The target is an ATP synthase F1 complex delta/epsilon subunit N-terminal domain-containing protein.

Target sequence (residues cited without a prefix): MKLKVRIITPNGLFVDDKEYDSAYIQTTDGDMTILPMHAPIVSTLKIGTVTLADGSNKEHIHVHRGLVKIDANGIKIITERLYLVDDSGIRKETPAHL

Starting antibody Fv (heavy chain H: and light chain L:, each numbered sequentially): VH: QVQLQESGPGLVKPSETLSLTCTVSGFSLKNRFLHWVRQAPGKGLEWLGVIFGDGIAAYNTPFTSRLTISVDTSKNQFSLKLSSVTAADTAVYYCARSEDNALLHWGQGTLVTVSS VL: EIVLTQSPDFQSVTPKEKVTITCRASQSIEDELHWYQQKPDQSPKLLIKHATTLQSGIPSRFSGSGSGTDFTLTINSLEAEDAATYYCQQSYEFPDTFGQGTKLEIK

A model of the two together, with the target as the first chain:
Amino acid sequence: MKLKVRIITPNGLFVDDKEYDSAYIQTTDGDMTILPMHAPIVSTLKIGTVTLADGSNKEHIHVHRGLVKIDANGIKIITERLYLVDDSGIRKETPAHL
Amino acid sequence: QVQLQESGPGLVKPSETLSLTCTVSGFSLKNRFLHWVRQAPGKGLEWLGVIFGDGIAAYNTPFTSRLTISVDTSKNQFSLKLSSVTAADTAVYYCARSEDNALLHWGQGTLVTVSS
Amino acid sequence: EIVLTQSPDFQSVTPKEKVTITCRASQSIEDELHWYQQKPDQSPKLLIKHATTLQSGIPSRFSGSGSGTDFTLTINSLEAEDAATYYCQQSYEFPDTFGQGTKLEIK
């Protein structure tokens, strides 16, 4: 089973219900790895890197402050500022969507 | 042109609920952070909370037990309810929309006085 | 929560002089610092976002600098219409917070 991920910005859906194995997030309630069918959580994100994993492939997204909602249907991240980073945390070119 | 306008009663009795509405035009509430900020007479600005257009909200810590922010996208409105008010809640209340985390668009503000 | 401390609280200034207002954050907030101008009986107006980005329609005599914990708003040649209260605000993490304000008056 895969985790549905939605990342919403004012410019639209940066990630539009794409499926991943897991999402790592840093919240004001603690850092956590989110797997499919997670119990409900609503929290705020600290500035940090969201990591979306799909097999050996990872997407690293630096997210400024935001809101996060998690439930059995997936994870929704809402932010006004984000950009991609590489495995070393260095900013790279950020497309309109993943 | 983006516009926000606050409305609601200007006088509220102590212990009652302060209720305000912000009516927006020139943009959709979807995919936007919408804020409430207040300013007591002669004092500075105090951030109260934020709502995203789908109803997810976050509140400033002192207000988590008394404050509710809600949104009605069909009416282009979002609202504030602050329960159990005292004279300390007398303020000008502003609604605002952020862009890139900065509060670019503000309503004109509405004074709410808490008095017997 | 992140505390922003502005300096000075109040300044009386002569037109055409340079004015500097500082804002110090209790922790690093990167570039998530914004400056607002508020005239009596008006809503705040965004002057500068992200520490340094001057907003459209704001006179070029206004500038912002800094990152991390120490930020500065500069008015290079003060005009009479710049008499107002100035606030810094952080959006690094919820809850947003404002500095206590700096009131500028004309001598």

All structures and outcomes here come from comparing computed models of the complex, not from measurements.

## Mutant 1: H:I56L

H:I56L produces tighter predicted binding to the target. In CDR-H2, isoleucine lies against target residues L67 and K69, whereas leucine lies against L67 and V42. Branching farther from the backbone may suit this hydrophobic patch better. The mutant becomes the template, the design on which further substitutions are made.

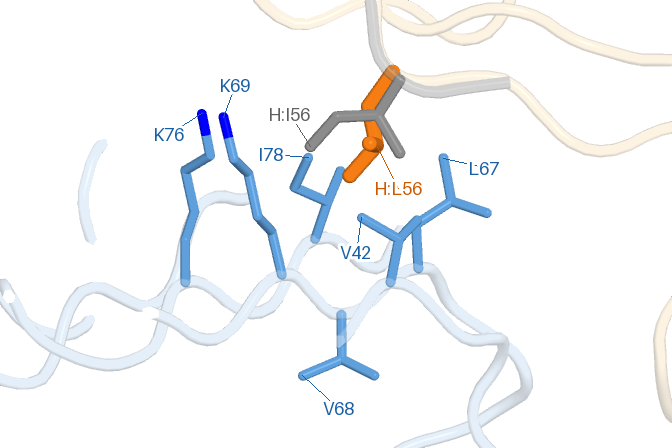
H:I56L, with the old side chain in gray, the new one in orange, and target residues including V42, L67 and K69 in blue. Here and below, any dashes link polar atoms that lie close in one sampled model; only those that persist from model to model count as bonds in the text.

## Mutant 2: H:K30S + H:E99D + L:E30D

Incorporating H:K30S + H:E99D + L:E30D is predicted to boost affinity. All three sites are peripheral: H:30 has no lasting target contact before or after, H:99 still only grazes E80, and L:30 stays near I47 while withdrawing from H62. H:R32 loses its hydrogen bond to the P10 backbone. The contacts do not explain the gain, but all three substitutions enter the template.

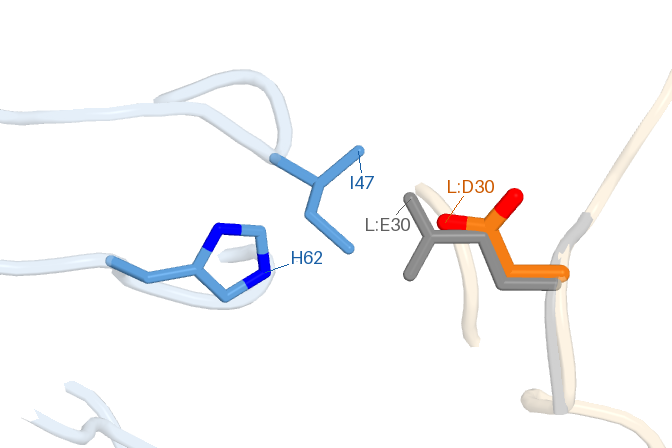
L:E30D beside target residues I47 and H62.

## Mutant 3: H:S98K + H:N101R + L:Y92S

The modelled interaction of H:S98K + H:N101R + L:Y92S is far weaker than the template's. In CDR-H3, H:K98 replaces a hydrogen bond to E80 with a salt bridge but sits close to R65. H:R101 gives up hydrogen bonds to R65 and E80 and lies beside R81. L:S92 only brushes I47, and the salt bridge from L:D31 to R81 disappears. Repulsion between positive charges is a plausible contributor, and the template stays.

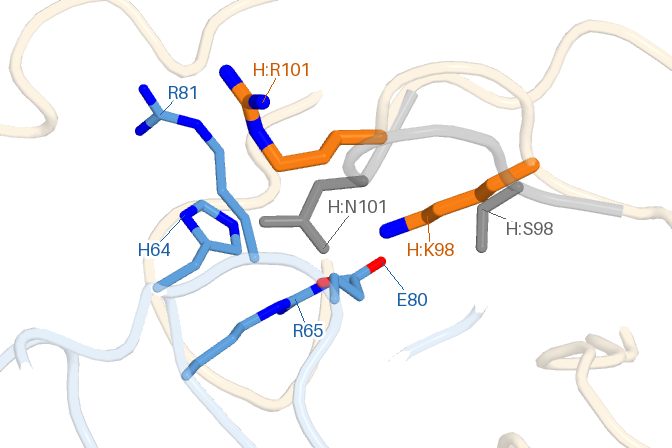
H:N101R and H:S98K among target residues H64, R65, E80 and R81.

## Mutant 4: H:F33N + L:Y92W

Swapping in H:F33N + L:Y92W is expected to leave a much weaker binder. H:F33 in CDR-H1 covers L67, I78, T79 and E80, while asparagine offers only a hydrogen bond to E80. CDR-H3 also loses contacts with R65 and R81. Since L:W92 still meets I47, lost nonpolar packing at H:33 seems the likelier cause, though it is not isolated. Neither substitution is kept.

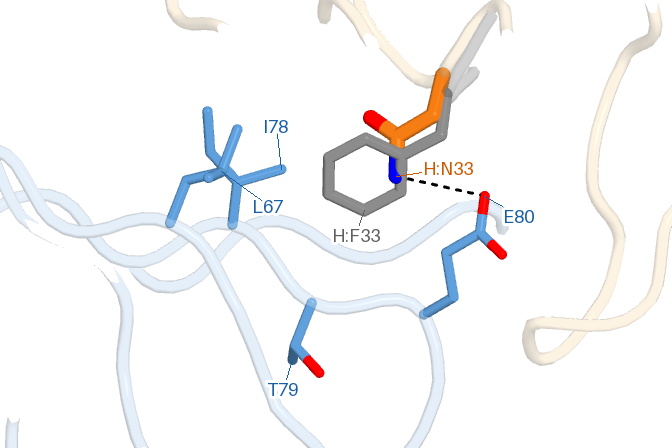
H:F33N with target residues L67, I78, T79 and E80.

## Mutant 5: H:F52L + H:S98G + L:Y92L

Following H:F52L + H:S98G + L:Y92L, the antibody is predicted to bind far less tightly. In CDR-H2, H:L52 abandons the ring's contacts with I8 and I78 for L67. H:G98 lacks the hydroxyl that bonds to E80, while L:L92 retains I47. Either heavy-chain loss could matter, and the template is unchanged.

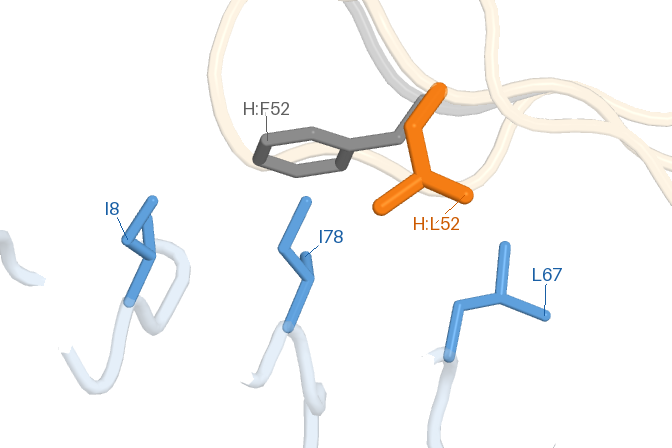
H:F52L with target residues I8, L67 and I78.

## Mutant 6: H:A58S + H:D100E + L:E93Y

H:A58S + H:D100E + L:E93Y produces essentially unaltered binding in the prediction. H:58 remains at the fringe of T44 and L67, and H:100 rests against R81 with either acid. In CDR-L3, L:Y93 reaches T28 and K46, where glutamate only skims R65. The added contact brings no net benefit, so the template stands.

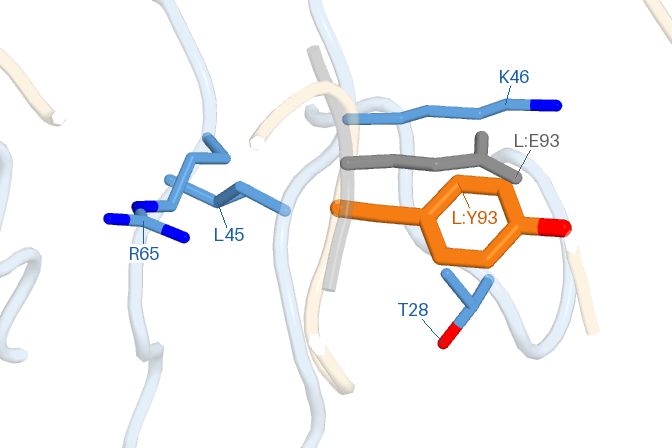
L:E93Y near target residues T28, K46 and R65.

## Mutant 7: H:F52D + H:L104A + L:F94Y

Incorporating H:F52D + H:L104A + L:F94Y is not expected to alter affinity appreciably. H:D52 loses I8 but keeps I78 and forms a salt bridge with K76, which may compensate for the missing ring. L:Y94 preserves phenylalanine's packing against T44, R65, G66 and L67, and H:104 has no persistent contact in either form. None is carried forward.

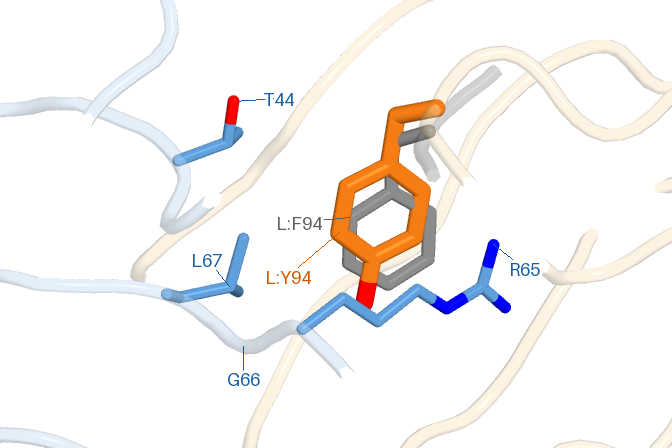
L:F94Y against target residues T44, R65, G66 and L67.

## Mutant 8: H:F33L

The computed interaction of the H:F33L mutant keeps roughly the strength of the template. Leucine holds on to I78 and E80 while releasing L67 and T79. An aromatic ring thus appears dispensable here, provided a nonpolar side chain remains. The template retains phenylalanine.

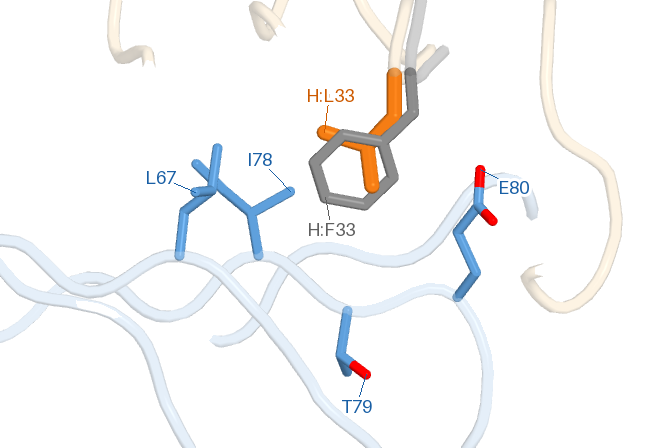
H:F33L with target residues L67, I78, T79 and E80.

## Mutant 9: L:E93T

Swapping in L:E93T is predicted to leave an about equally good binder. Glutamate makes only glancing contact with R65, as threonine does with T28 and R65. The charge at this edge position seems to contribute little, and the substitution is not adopted.

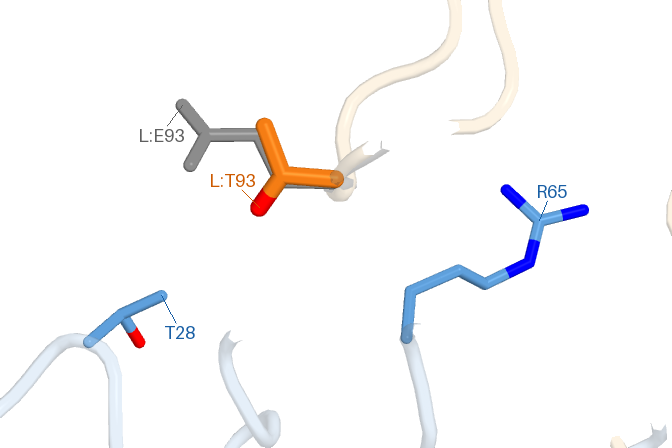
L:E93T near target residues T28 and R65.

## Mutant 10: H:F33W + H:A57L + H:D100N

Following H:F33W + H:A57L + H:D100N, the antibody is expected to bind less tightly. H:W33 adds G66 to phenylalanine's contacts, H:57 still hardly reaches L67, and H:N100 stays against R81 without a negative charge. Hydrogen bonds from H:N101 to R65 and from L:H50 to R81 vanish. The bulkier ring or the lost charge may disturb this polar network. The template stays.

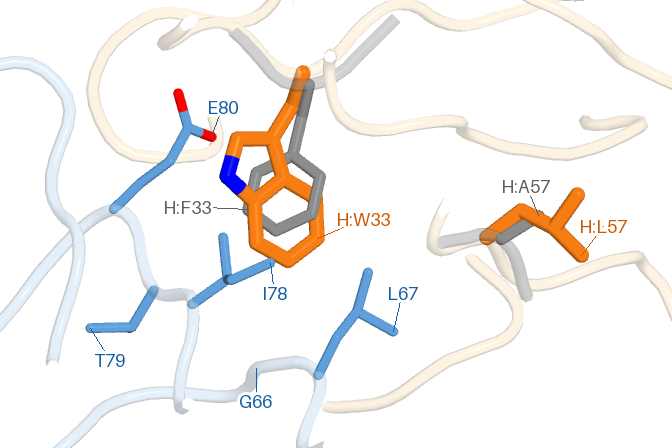
H:F33W and H:A57L with target residues G66, L67, I78, T79 and E80.

## Mutant 11: H:D54E + L:F94N

H:D54E + L:F94N produces much weaker predicted binding. H:D54 in CDR-H2 forms a salt bridge with K76, but the longer glutamate finds no stable partner. L:N94 hydrogen-bonds to R65 in place of the ring's broad packing across T44, R65, G66 and L67. Both losses plausibly hurt, and neither substitution is kept.

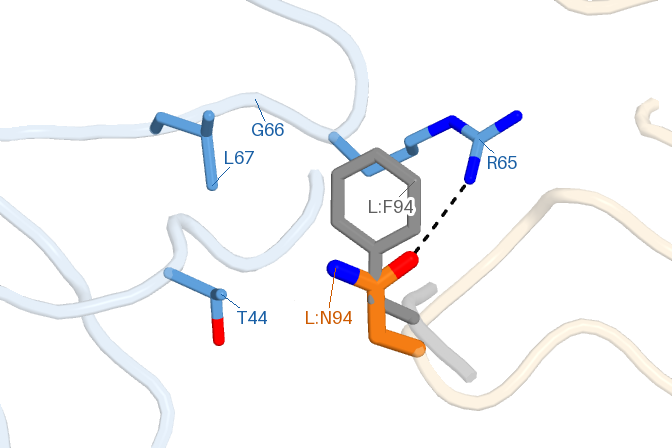
L:F94N with target residues T44, R65, G66 and L67.

## Mutant 12: H:L104G + L:Y92A

Incorporating H:L104G + L:Y92A boosts the computed affinity. In CDR-L3, L:A92 still touches I47 without tyrosine's bulk, while neither residue at H:104 steadily engages the target. L:E93 gains contact with K46, H:N101 shifts a hydrogen bond from R65 to the H64 backbone, and L:H50 loses its hydrogen bond to R81. Smaller side chains may let the loops settle differently, though neither can be credited alone. Both join the template.

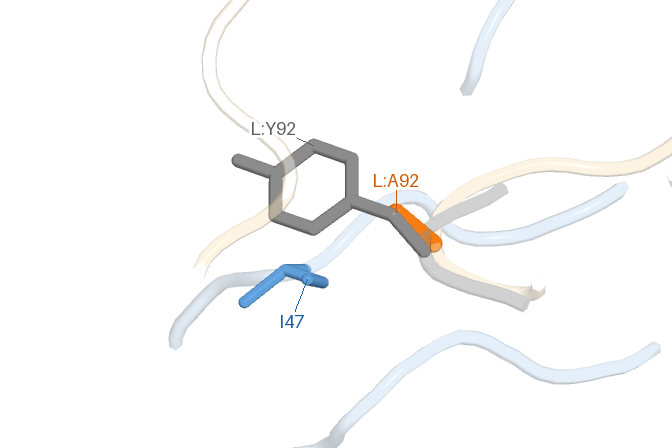
L:Y92A beside target residue I47.

## Mutant 13: H:L56W + L:E32T + L:S91E

The modelled interaction of H:L56W + L:E32T + L:S91E loses a great deal of strength against the template. H:W56 extends leucine's packing to V68 and K76. In CDR-L1, however, L:T32 forfeits glutamate's salt bridge with R81 and hydrogen bond to H64. L:E91 trades a backbone hydrogen bond to R65 for a salt bridge but approaches the like-charged E80. The light-chain changes may outweigh any packing gain, although tryptophan could also crowd its site. None is retained.

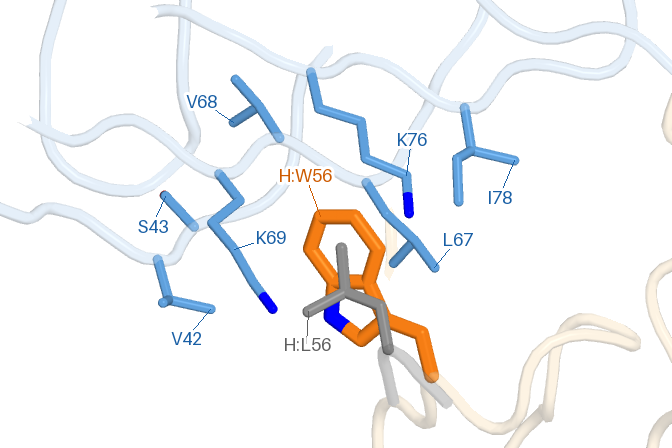
H:L56W among target residues including V42, L67, V68, K69, K76 and I78.

## Mutant 14: H:N101W

Swapping in H:N101W leaves a binder of about the same predicted strength. Like asparagine, tryptophan hydrogen-bonds to the H64 backbone and, through its own backbone, to E80. Its packing spreads beyond R65 and R81 to H64, T79 and E80. The shared hydrogen bonds may matter more than the extra surface, and the template keeps asparagine.

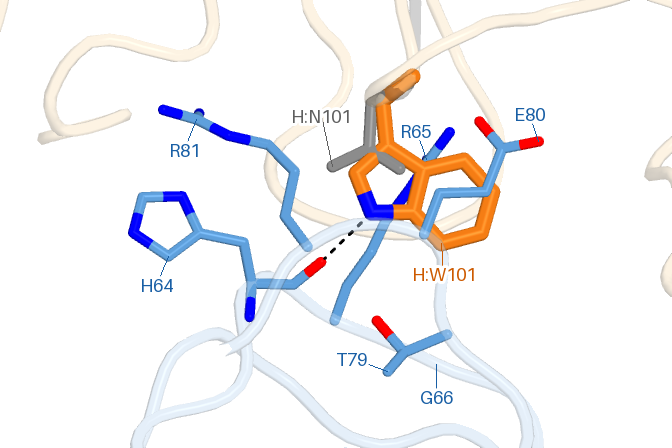
H:N101W with target residues including H64, R65, T79, E80 and R81.

## Mutant 15: H:L56Q

Following H:L56Q, the antibody is expected to bind about as tightly as the template, in which leucine now contacts V42, L67, K69 and I78. Glutamine keeps L67 and I78 and hydrogen-bonds to K76 and the V68 backbone. These polar contacts seem to offset the lost packing. Leucine stays.

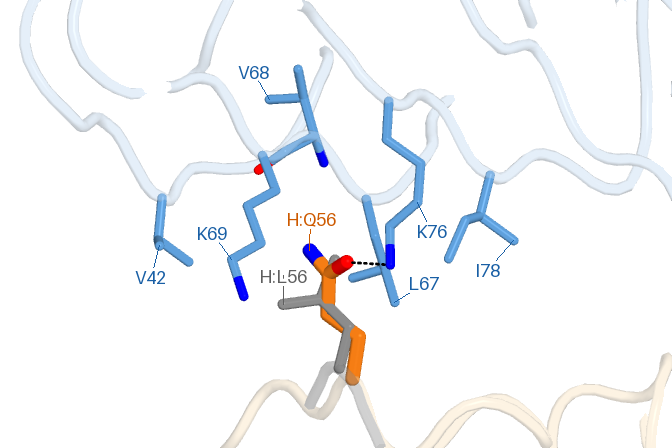
H:L56Q among target residues V42, L67, V68, K69, K76 and I78.

## Final design

The best design is mutant 12, which carries H:K30S + H:I56L + H:E99D + H:L104G + L:E30D + L:Y92A and is predicted to bind far better than the starting antibody.

Final sequence: VH: QVQLQESGPGLVKPSETLSLTCTVSGFSLSNRFLHWVRQAPGKGLEWLGVIFGDGLAAYNTPFTSRLTISVDTSKNQFSLKLSSVTAADTAVYYCARSDDNALGHWGQGTLVTVSS VL: EIVLTQSPDFQSVTPKEKVTITCRASQSIDDELHWYQQKPDQSPKLLIKHATTLQSGIPSRFSGSGSGTDFTLTINSLEAEDAATYYCQQSAEFPDTFGQGTKLEIK

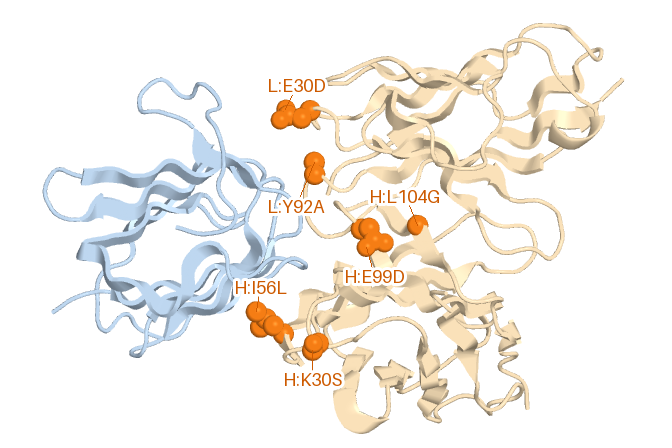
The final complex, with the target in pale blue, the binder in pale orange and side chains that differ from the start as orange spheres.

## What the target wants

The predictions favor nonpolar packing on the target's strands around L67 and I78: phenylalanine or leucine at H:33, an aromatic ring at L:94, and leucine over isoleucine at H:56. Polar residues are tolerated where they find partners, as glutamine does at H:56 and, within a combined mutant, aspartate does in place of H:F52.

Around the target's basic residues, the favored designs keep acids: H:D54 for K76, L:D31 and L:E32 for R81, and L:D96 for R65. They also keep H:S98 bonded to E80, and asparagine or tryptophan at H:101 bonded to the H64 backbone and E80. Small residues at L:92 and H:104 are favored as a pair.

The warnings are less certain because they come from combined substitutions. The predictions argue against positive charges near R65 and R81, asparagine at H:33 or L:94, and disrupting the contacts of H:D54, H:S98 or L:E32. They also give little reason to enlarge a side chain merely to touch more of the target.